Designing a minibinder against malonyl CoA-acyl carrier protein transacylase

The target is malonyl CoA-acyl carrier protein transacylase from Eubacteriales.

Target sequence: MNYGFAFFPGQGAQAPGMGKDLYENSQAAKLVFEEASEGAGLDVAKLCFESDKETLSRTENSQIAIFTHSMAAWAALKEAGVEFKAAAGFSLGEYTALAAAGVVSLADGVKIVSMRGKLMQQAADSIDGGMAAILGLEDSVIEEACAKVTSGVVRPVNYNCPGQLVIAGEKAALAEAIENCKAAGARRALPLAVSGAFHTPLMAKAAAELRAYVADFTFSAPKMDIYSNLDGKVYDCSDLPAHLEQHMISPVRWTQLVKNGMAAGLTSACEIGPGKTLTGFAGKISKELTCKTVQDMAGVEAACH

Starting binder sequence: VDLFFDFFDDDDDADLFFFIIQLIKLAEKNGYPGYEDVYAALKRFENGEFTEKDDEYLDRVADQLQ

The predicted pose of the binder on its target:
Amino acid sequence: MNYGFAFFPGQGAQAPGMGKDLYENSQAAKLVFEEASEGAGLDVAKLCFESDKETLSRTENSQIAIFTHSMAAWAALKEAGVEFKAAAGFSLGEYTALAAAGVVSLADGVKIVSMRGKLMQQAADSIDGGMAAILGLEDSVIEEACAKVTSGVVRPVNYNCPGQLVIAGEKAALAEAIENCKAAGARRALPLAVSGAFHTPLMAKAAAELRAYVADFTFSAPKMDIYSNLDGKVYDCSDLPAHLEQHMISPVRWTQLVKNGMAAGLTSACEIGPGKTLTGFAGKISKELTCKTVQDMAGVEAACH
Amino acid sequence: VDLFFDFFDDDDDADLFFFIIQLIKLAEKNGYPGYEDVYAALKRFENGEFTEKDDEYLDRVADQLQ
Repeated sequence: MNYGFAFFPGQGAQAPGMGKDLYENSQAAKLVFEEASEGAGLDVAKLCFESDKETLSRTENSQIAIFTHSMAAWAALKEAGVEFKAAAGFSLGEYTALAAAGVVSLADGVKIVSMRGKLMQQAADSIDGGMAAILGLEDSVIEEACAKVTSGVVRPVNYNCPGQLVIAGEKAALAEAIENCKAAGARRALPLAVSGAFHTPLMAKAAAELRAYVADFTFSAPKMDIYSNLDGKVYDCSDLPAHLEQHMISPVRWTQLVKNGMAAGLTSACEIGPGKTLTGFAGKISKELTCKTVQDMAGVEAACH
Repeated sequence: VDLFFDFFDDDDDADLFFFIIQLIKLAEKNGYPGYEDVYAALKRFENGEFTEKDDEYLDRVADQLQ
């Protein structure tokens, strides 16, 4: 079975018990958990299967867990003979796409996402920031609403699907931008239960530290096209340290990415890993895009037909 | 939570469900005293009993939690 897009989810998809069915019923998936455990220096299967919600929701833990669950599902799909023309991942999921395309080893990938999670949490702890979802307002209007803000930094950061854009910034600036969006006719504007100002220039220190950390890793040419969050286009994986630095301080352009892939003929997809968020976005982006969820062996089997 | 998305064919219902879920998460994080009332509104939404008064109430809660 051949699909256009492999979609890899981001933070927020984690749940206790994630990946257990794959681990128990796919040798390829089991090996992924074992290799990830060596890379992380902890028992990733135990983290995924036995941790309570609070422990699993810590940023470093959730990024390791989501990355590993997604790579396990990917390995089970590949063992079943399922193939993809291209990959894209949402924020954290771009690192999973890099590993799936062979740009970085699984063990090195888990080390990198562990450090990413640590650096992002440190930045969130040092900045009084947050995120808010803006529903039912045009992207350009939200962009102008953020640009008018004078009380600090706030930016659009997640272009998720038509009618849903997430903004992030310093708490005062975020509140001002929310009021500007309401005044411009947003159907809803709601602060999220997230304290970080991720994908804004406020992440600059964490991004530079991540760049320095990954500079000594070995990166290979991609075995498949990877569509980047930065501009929604195929990225040739030249200068990955600089790319990953920019990725942390720049918006996730998901709608544009998906539309660019569809224009290139990628009209079928699987969301590979925990959750159904990207499948939901796919449905709102285009009726011509089909997306299957692959969280467990039932999802793997469904993808084969 | 993600499973509940599979039941919605209407974009407006899906957006409202997303809003209610995010509001519950925010209320829980902040220790909002009215958490049980917010959760009751979710139950009415799931049972097809959600009203304009519920919508107005949830908007007021969102404003209080900013």

Every structure and outcome here is a computed prediction, and none has been tested in the laboratory.

Design 1. Replacing D with T at binder position 15 is computed to be unfavorable. In the starting design, D15 sits in the first helix and forms a salt bridge with target K284. Threonine has no charge to offer that lysine, which probably explains why the binder can no longer be placed with confidence. The starting sequence remains the working design.

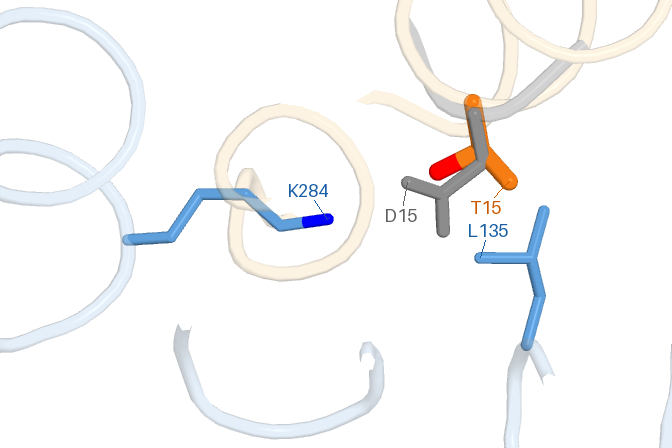
D to T at position 15, laid onto the earlier pose near target L135 and K284, with the old side chain gray, the new one orange and target residues blue. Throughout, dashed lines are the polar contacts of just the one model drawn; the text goes by what most predictions agree on, which may be fewer bonds.

Design 2. With F to V at position 19, the modelled interaction is essentially unchanged. Both side chains rest against target R188 and L190 from the first helix, suggesting that a smaller hydrophobic group is enough here. Elsewhere, binder L26 picks up target A193, while binder Q66 loses target P191. The working design keeps F19.

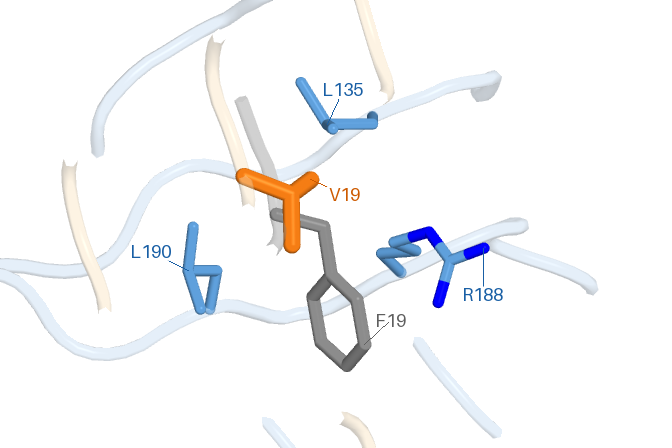
F to V at position 19, with target L135, R188 and L190.

Design 3. The modelled interaction gets weaker with L to A at position 26. This leucine, further along the first helix, lies against target P191, and the alanine version has no reliable pose. A methyl group is probably too short to cover the proline's nonpolar ring. L26 stays.

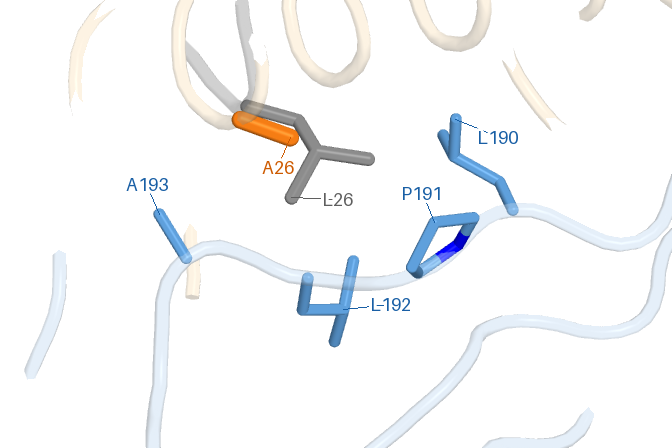
L to A at position 26, beside target L190, P191, L192 and A193.

Design 4. D to E at position 2 is computed to be neutral. D2, in the binder's N-terminal loop, leans on target K276, whereas the longer glutamate only grazes it. The charge is preserved, and loosening this contact seems to cost little. The replacement is not adopted.

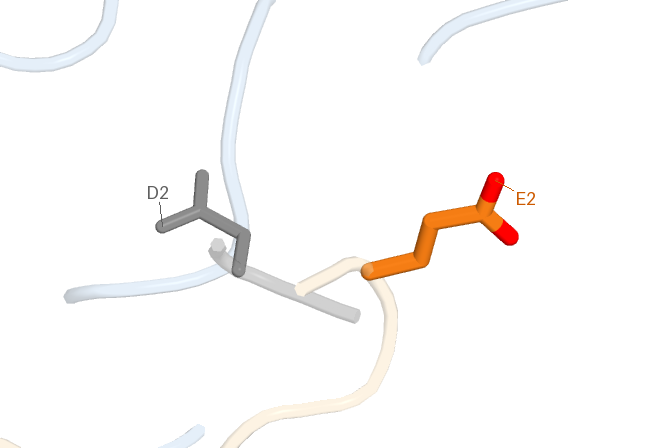
D to E at position 2, with the old binder laid onto the new pose and no target residue near enough to draw.

Design 5. Changing Q to V at position 66 makes the modelled interaction weaker. Q66 is the binder's last residue and touches target P191. With valine there, the binder's placement becomes uncertain. A short, branched, nonpolar side chain may lack the reach or the polar tip that this spot needs. The working design is unchanged.

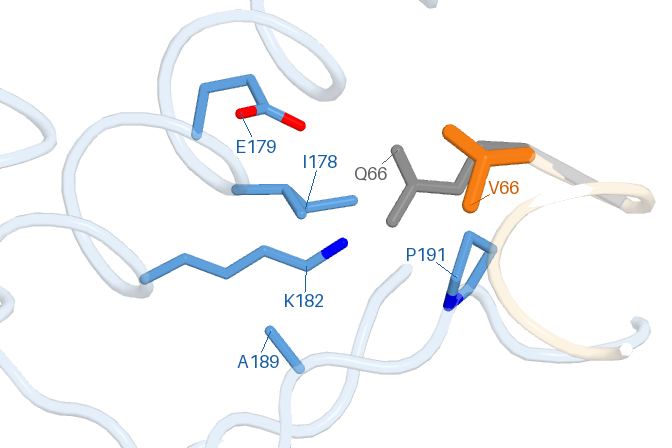
Q to V at position 66, near target I178, K182, A189 and P191.

Design 6. Two replacements, K to R at position 25 and D to Y at position 63, are together computed to be unfavorable. Binder K25 only brushes target A193, while D63, in the third helix, makes a salt bridge with target K182. No dependable pose emerges for the pair. Losing the charge at 63 is the more obvious suspect, but the two effects cannot be separated. Both are dropped.

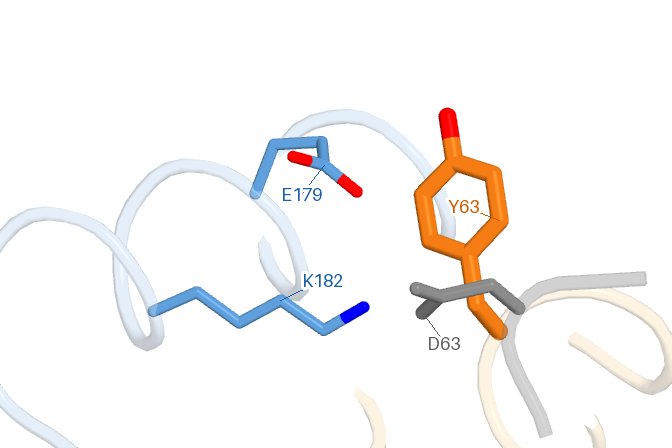
D to Y at position 63, laid onto the earlier pose beside target E179 and K182.

Design 7. When D to L at position 2 is combined with D to P at position 55, the modelled interaction gets weaker. Binder D2 had contacted target K276 and D55 had paired with target R188, but the new complex is too uncertain to read. Both replacements remove a negative charge near a positive target residue, and proline may also disturb the third helix. Either could be responsible, and neither is kept.

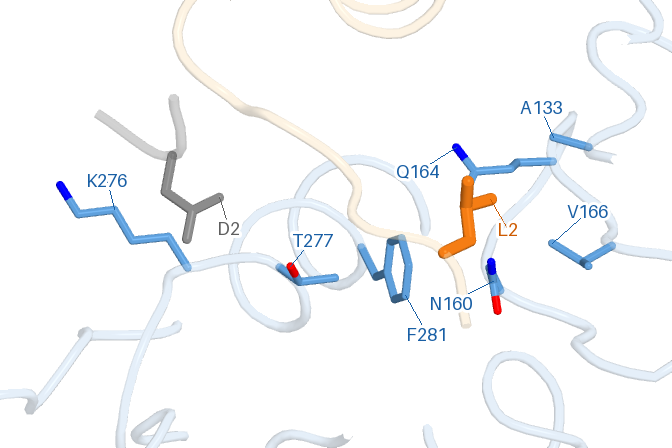
D to L at position 2, laid onto the earlier pose among target residues including Q164, K276, T277 and F281.

Design 8. L to Y at position 16 is computed to be unfavorable. L16, in the first helix, has only a glancing contact with target R188, yet tyrosine leaves the binder without a settled position. So light a contact does not explain the result. Perhaps a bulky ring crowds the arginine or the binder's own helices. The working design retains leucine.

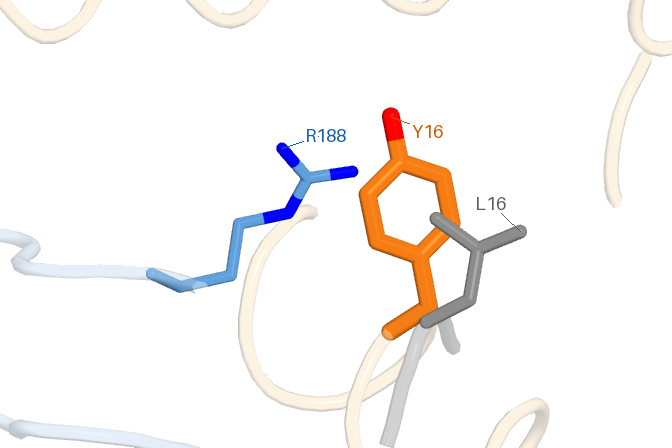
L to Y at position 16, next to target R188.

Design 9. The modelled interaction gets weaker with D to E at position 6 plus L to F at position 16. D6, in the N-terminal loop, has no consistent target contact, and L16 just reaches target R188. The prediction gives no trustworthy pose. A second aromatic ring at 16 faring this way fits the crowding idea, although E6 may contribute. Both replacements are discarded.

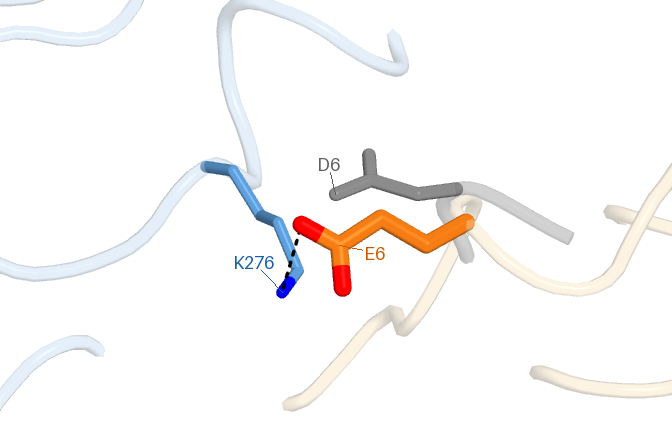
D to E at position 6, with target K276.

Design 10. With F to R at position 7, the modelled interaction gets much stronger. F7, in the N-terminal loop, had no lasting contact with the target. Arginine lies across target G283 and hydrogen bonds to the backbone of target S286 and L289. Its long chain ends in hydrogen-bond donors well suited to backbone carbonyls, which a phenyl ring cannot offer. Binder D11 also gains a salt bridge with target K287, and binder A14 settles against target K284, so the arginine appears to anchor this whole stretch. This becomes the working design.

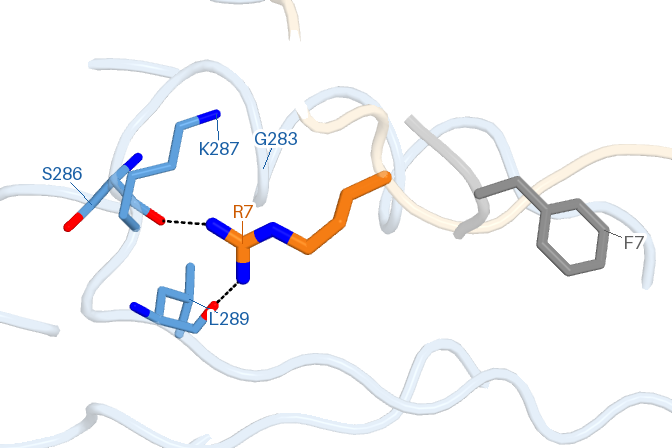
F to R at position 7, with the old binder laid onto the new pose, near target G283, S286, K287 and L289.

Design 11. A to I at position 14, together with L to Y at position 26, is computed to be strongly unfavorable. In the working design, A14 sits against target K284, and L26 covers target L190, P191 and A193. With both of these first-helix residues enlarged, the binder cannot be positioned reliably. One or both sites may be short of room. The working design stands.

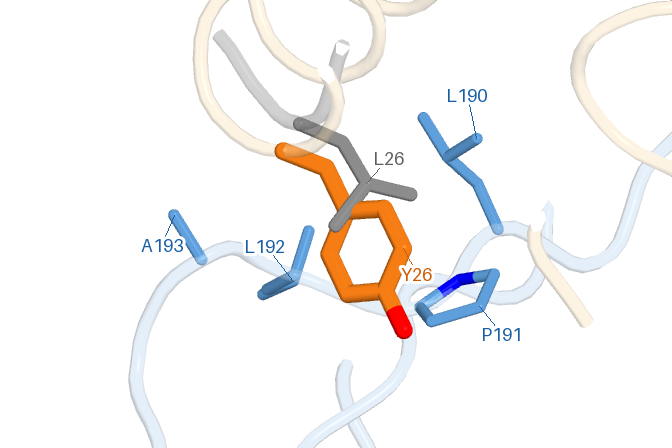
L to Y at position 26, with target L190, P191, L192 and A193.

Design 12. Pairing F to L at position 18 with Q to M at position 66 makes the modelled interaction much weaker. Binder F18 rests on target A133, L135 and Q164, while Q66 now hydrogen bonds to the backbone of target A189 as well as touching P191. The variant's binding mode is unresolved. Leucine offers less surface than the ring, and methionine lacks glutamine's amide, so either loss is a plausible cause. Neither replacement goes forward.

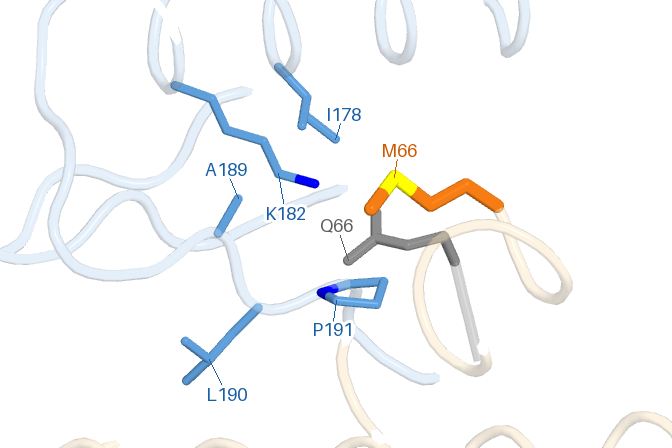
Q to M at position 66, near target I178, K182, A189, L190 and P191.

Design 13. K to F at position 29 and A to L at position 62 are jointly computed to be favorable. In the first helix, F29 keeps the lysine's contact with target A193 but presents a nonpolar ring. In the third helix, L62 makes proper contact with target L190, which alanine scarcely reached. Binder Q22 also meets L190 as binder L23 and L26 leave it, and binder Q66 gains a hydrogen bond to target K182. Better coverage of this hydrophobic stretch is a likely explanation, though neither replacement can be credited alone. Both enter the working design.

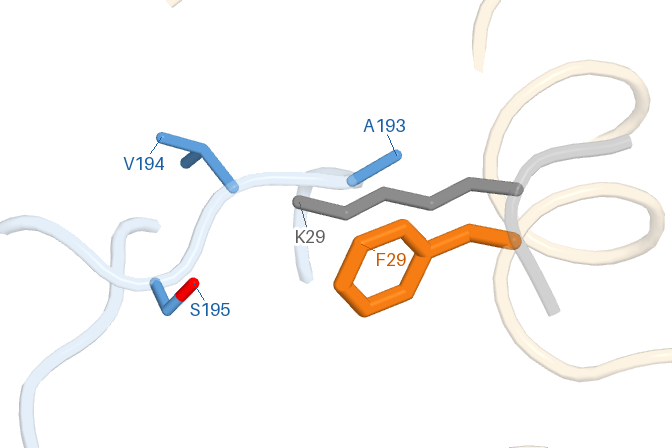
K to F at position 29, beside target A193, V194 and S195.

Design 14. The modelled interaction gets stronger with Y to K at position 39. This position is in the second helix, and neither side chain holds a contact with the target. The only gain is elsewhere, where binder F4 meets target A13. The contacts do not show why lysine helps, and the effect may be indirect. K39 joins the working design.

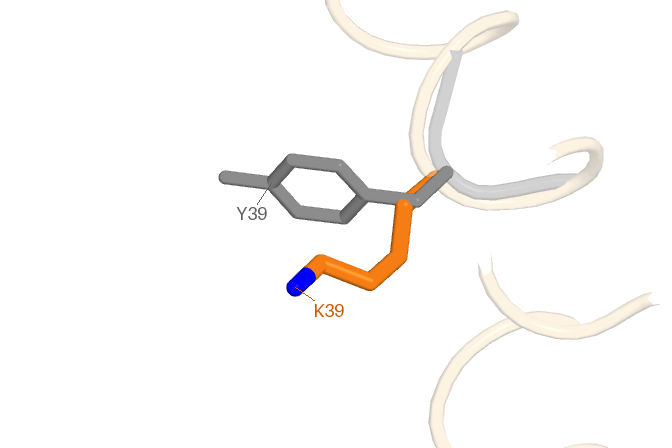
Y to K at position 39, with no target residue close enough to draw.

Design 15. A to I at position 14 and L to Y at position 26, now made in the updated working design, are computed to be strongly unfavorable. This time a pose is obtained, but it has shifted. I14 still touches target K284, and Y26 adds target L192 to the leucine's contact with P191. Binder F5 and L23 gain contacts with target K276 and L190, respectively, and binder K25 hydrogen bonds to the backbone of target G12. However, binder V1 leaves target M131, L192 and V194. The added bulk may displace the binder at the cost of that hydrophobic anchor. The pair is not kept.

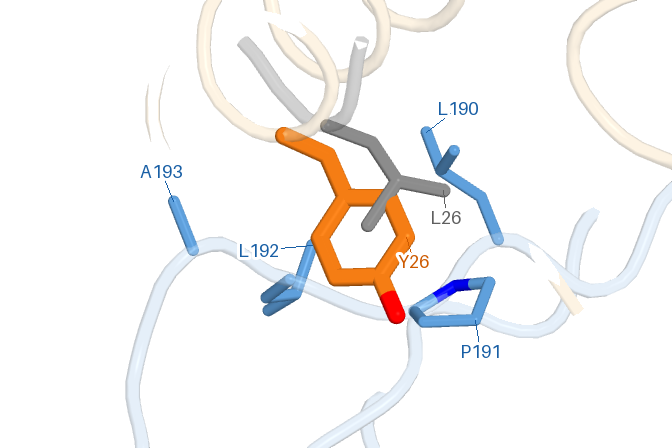
L to Y at position 26, shown against target L190, P191, L192 and A193.

The best overall is design 14, which carries R7, F29, K39 and L62. Its modelled interaction is much stronger than that of the starting design, and its interface is predicted with confidence.

Final binder sequence: VDLFFDRFDDDDDADLFFFIIQLIKLAEFNGYPGYEDVKAALKRFENGEFTEKDDEYLDRVLDQLQ

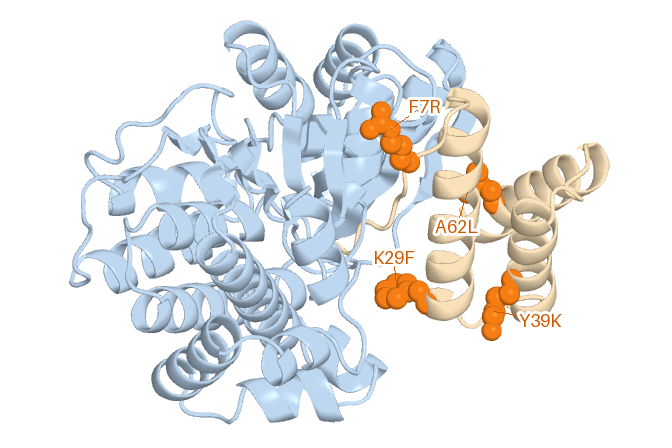
The whole final complex, with the target pale blue, the binder pale orange and the side chains that differ from the start as orange spheres.

The predictions favor a binder that anchors its N-terminal loop. Arginine at position 7 gives the largest computed gain, and in the final complex it lies along target T279 and G283 and hydrogen bonds to the backbone of target L289. Binder V1, L3 and F5 supply nonpolar contacts with target M131, F90 and F281, among others, though they were never replaced.

The predictions also favor acidic residues opposite the target's positive charges: binder D11 with K287, D15 with K284, and D55 and D59 with R188. Only D15 was tested alone. Glutamine suits binder position 66, where it hydrogen bonds to target K182 and the backbone of target A189.

Hydrophobic side chains carry much of the rest: binder F18 against target A133 and L135, F19 and L62 against L190, L26 against P191, and F29 against A193 and V194. Position 19 tolerates valine, and lysine is preferred to tyrosine at 39, away from the interface.

The predictions argue against threonine at 15, tyrosine and possibly phenylalanine at 16, alanine at 26, valine at 66, and enlarging 14 and 26 together. Extra bulk appears useful where it fills a gap, and costly where it moves the binder off its existing contacts.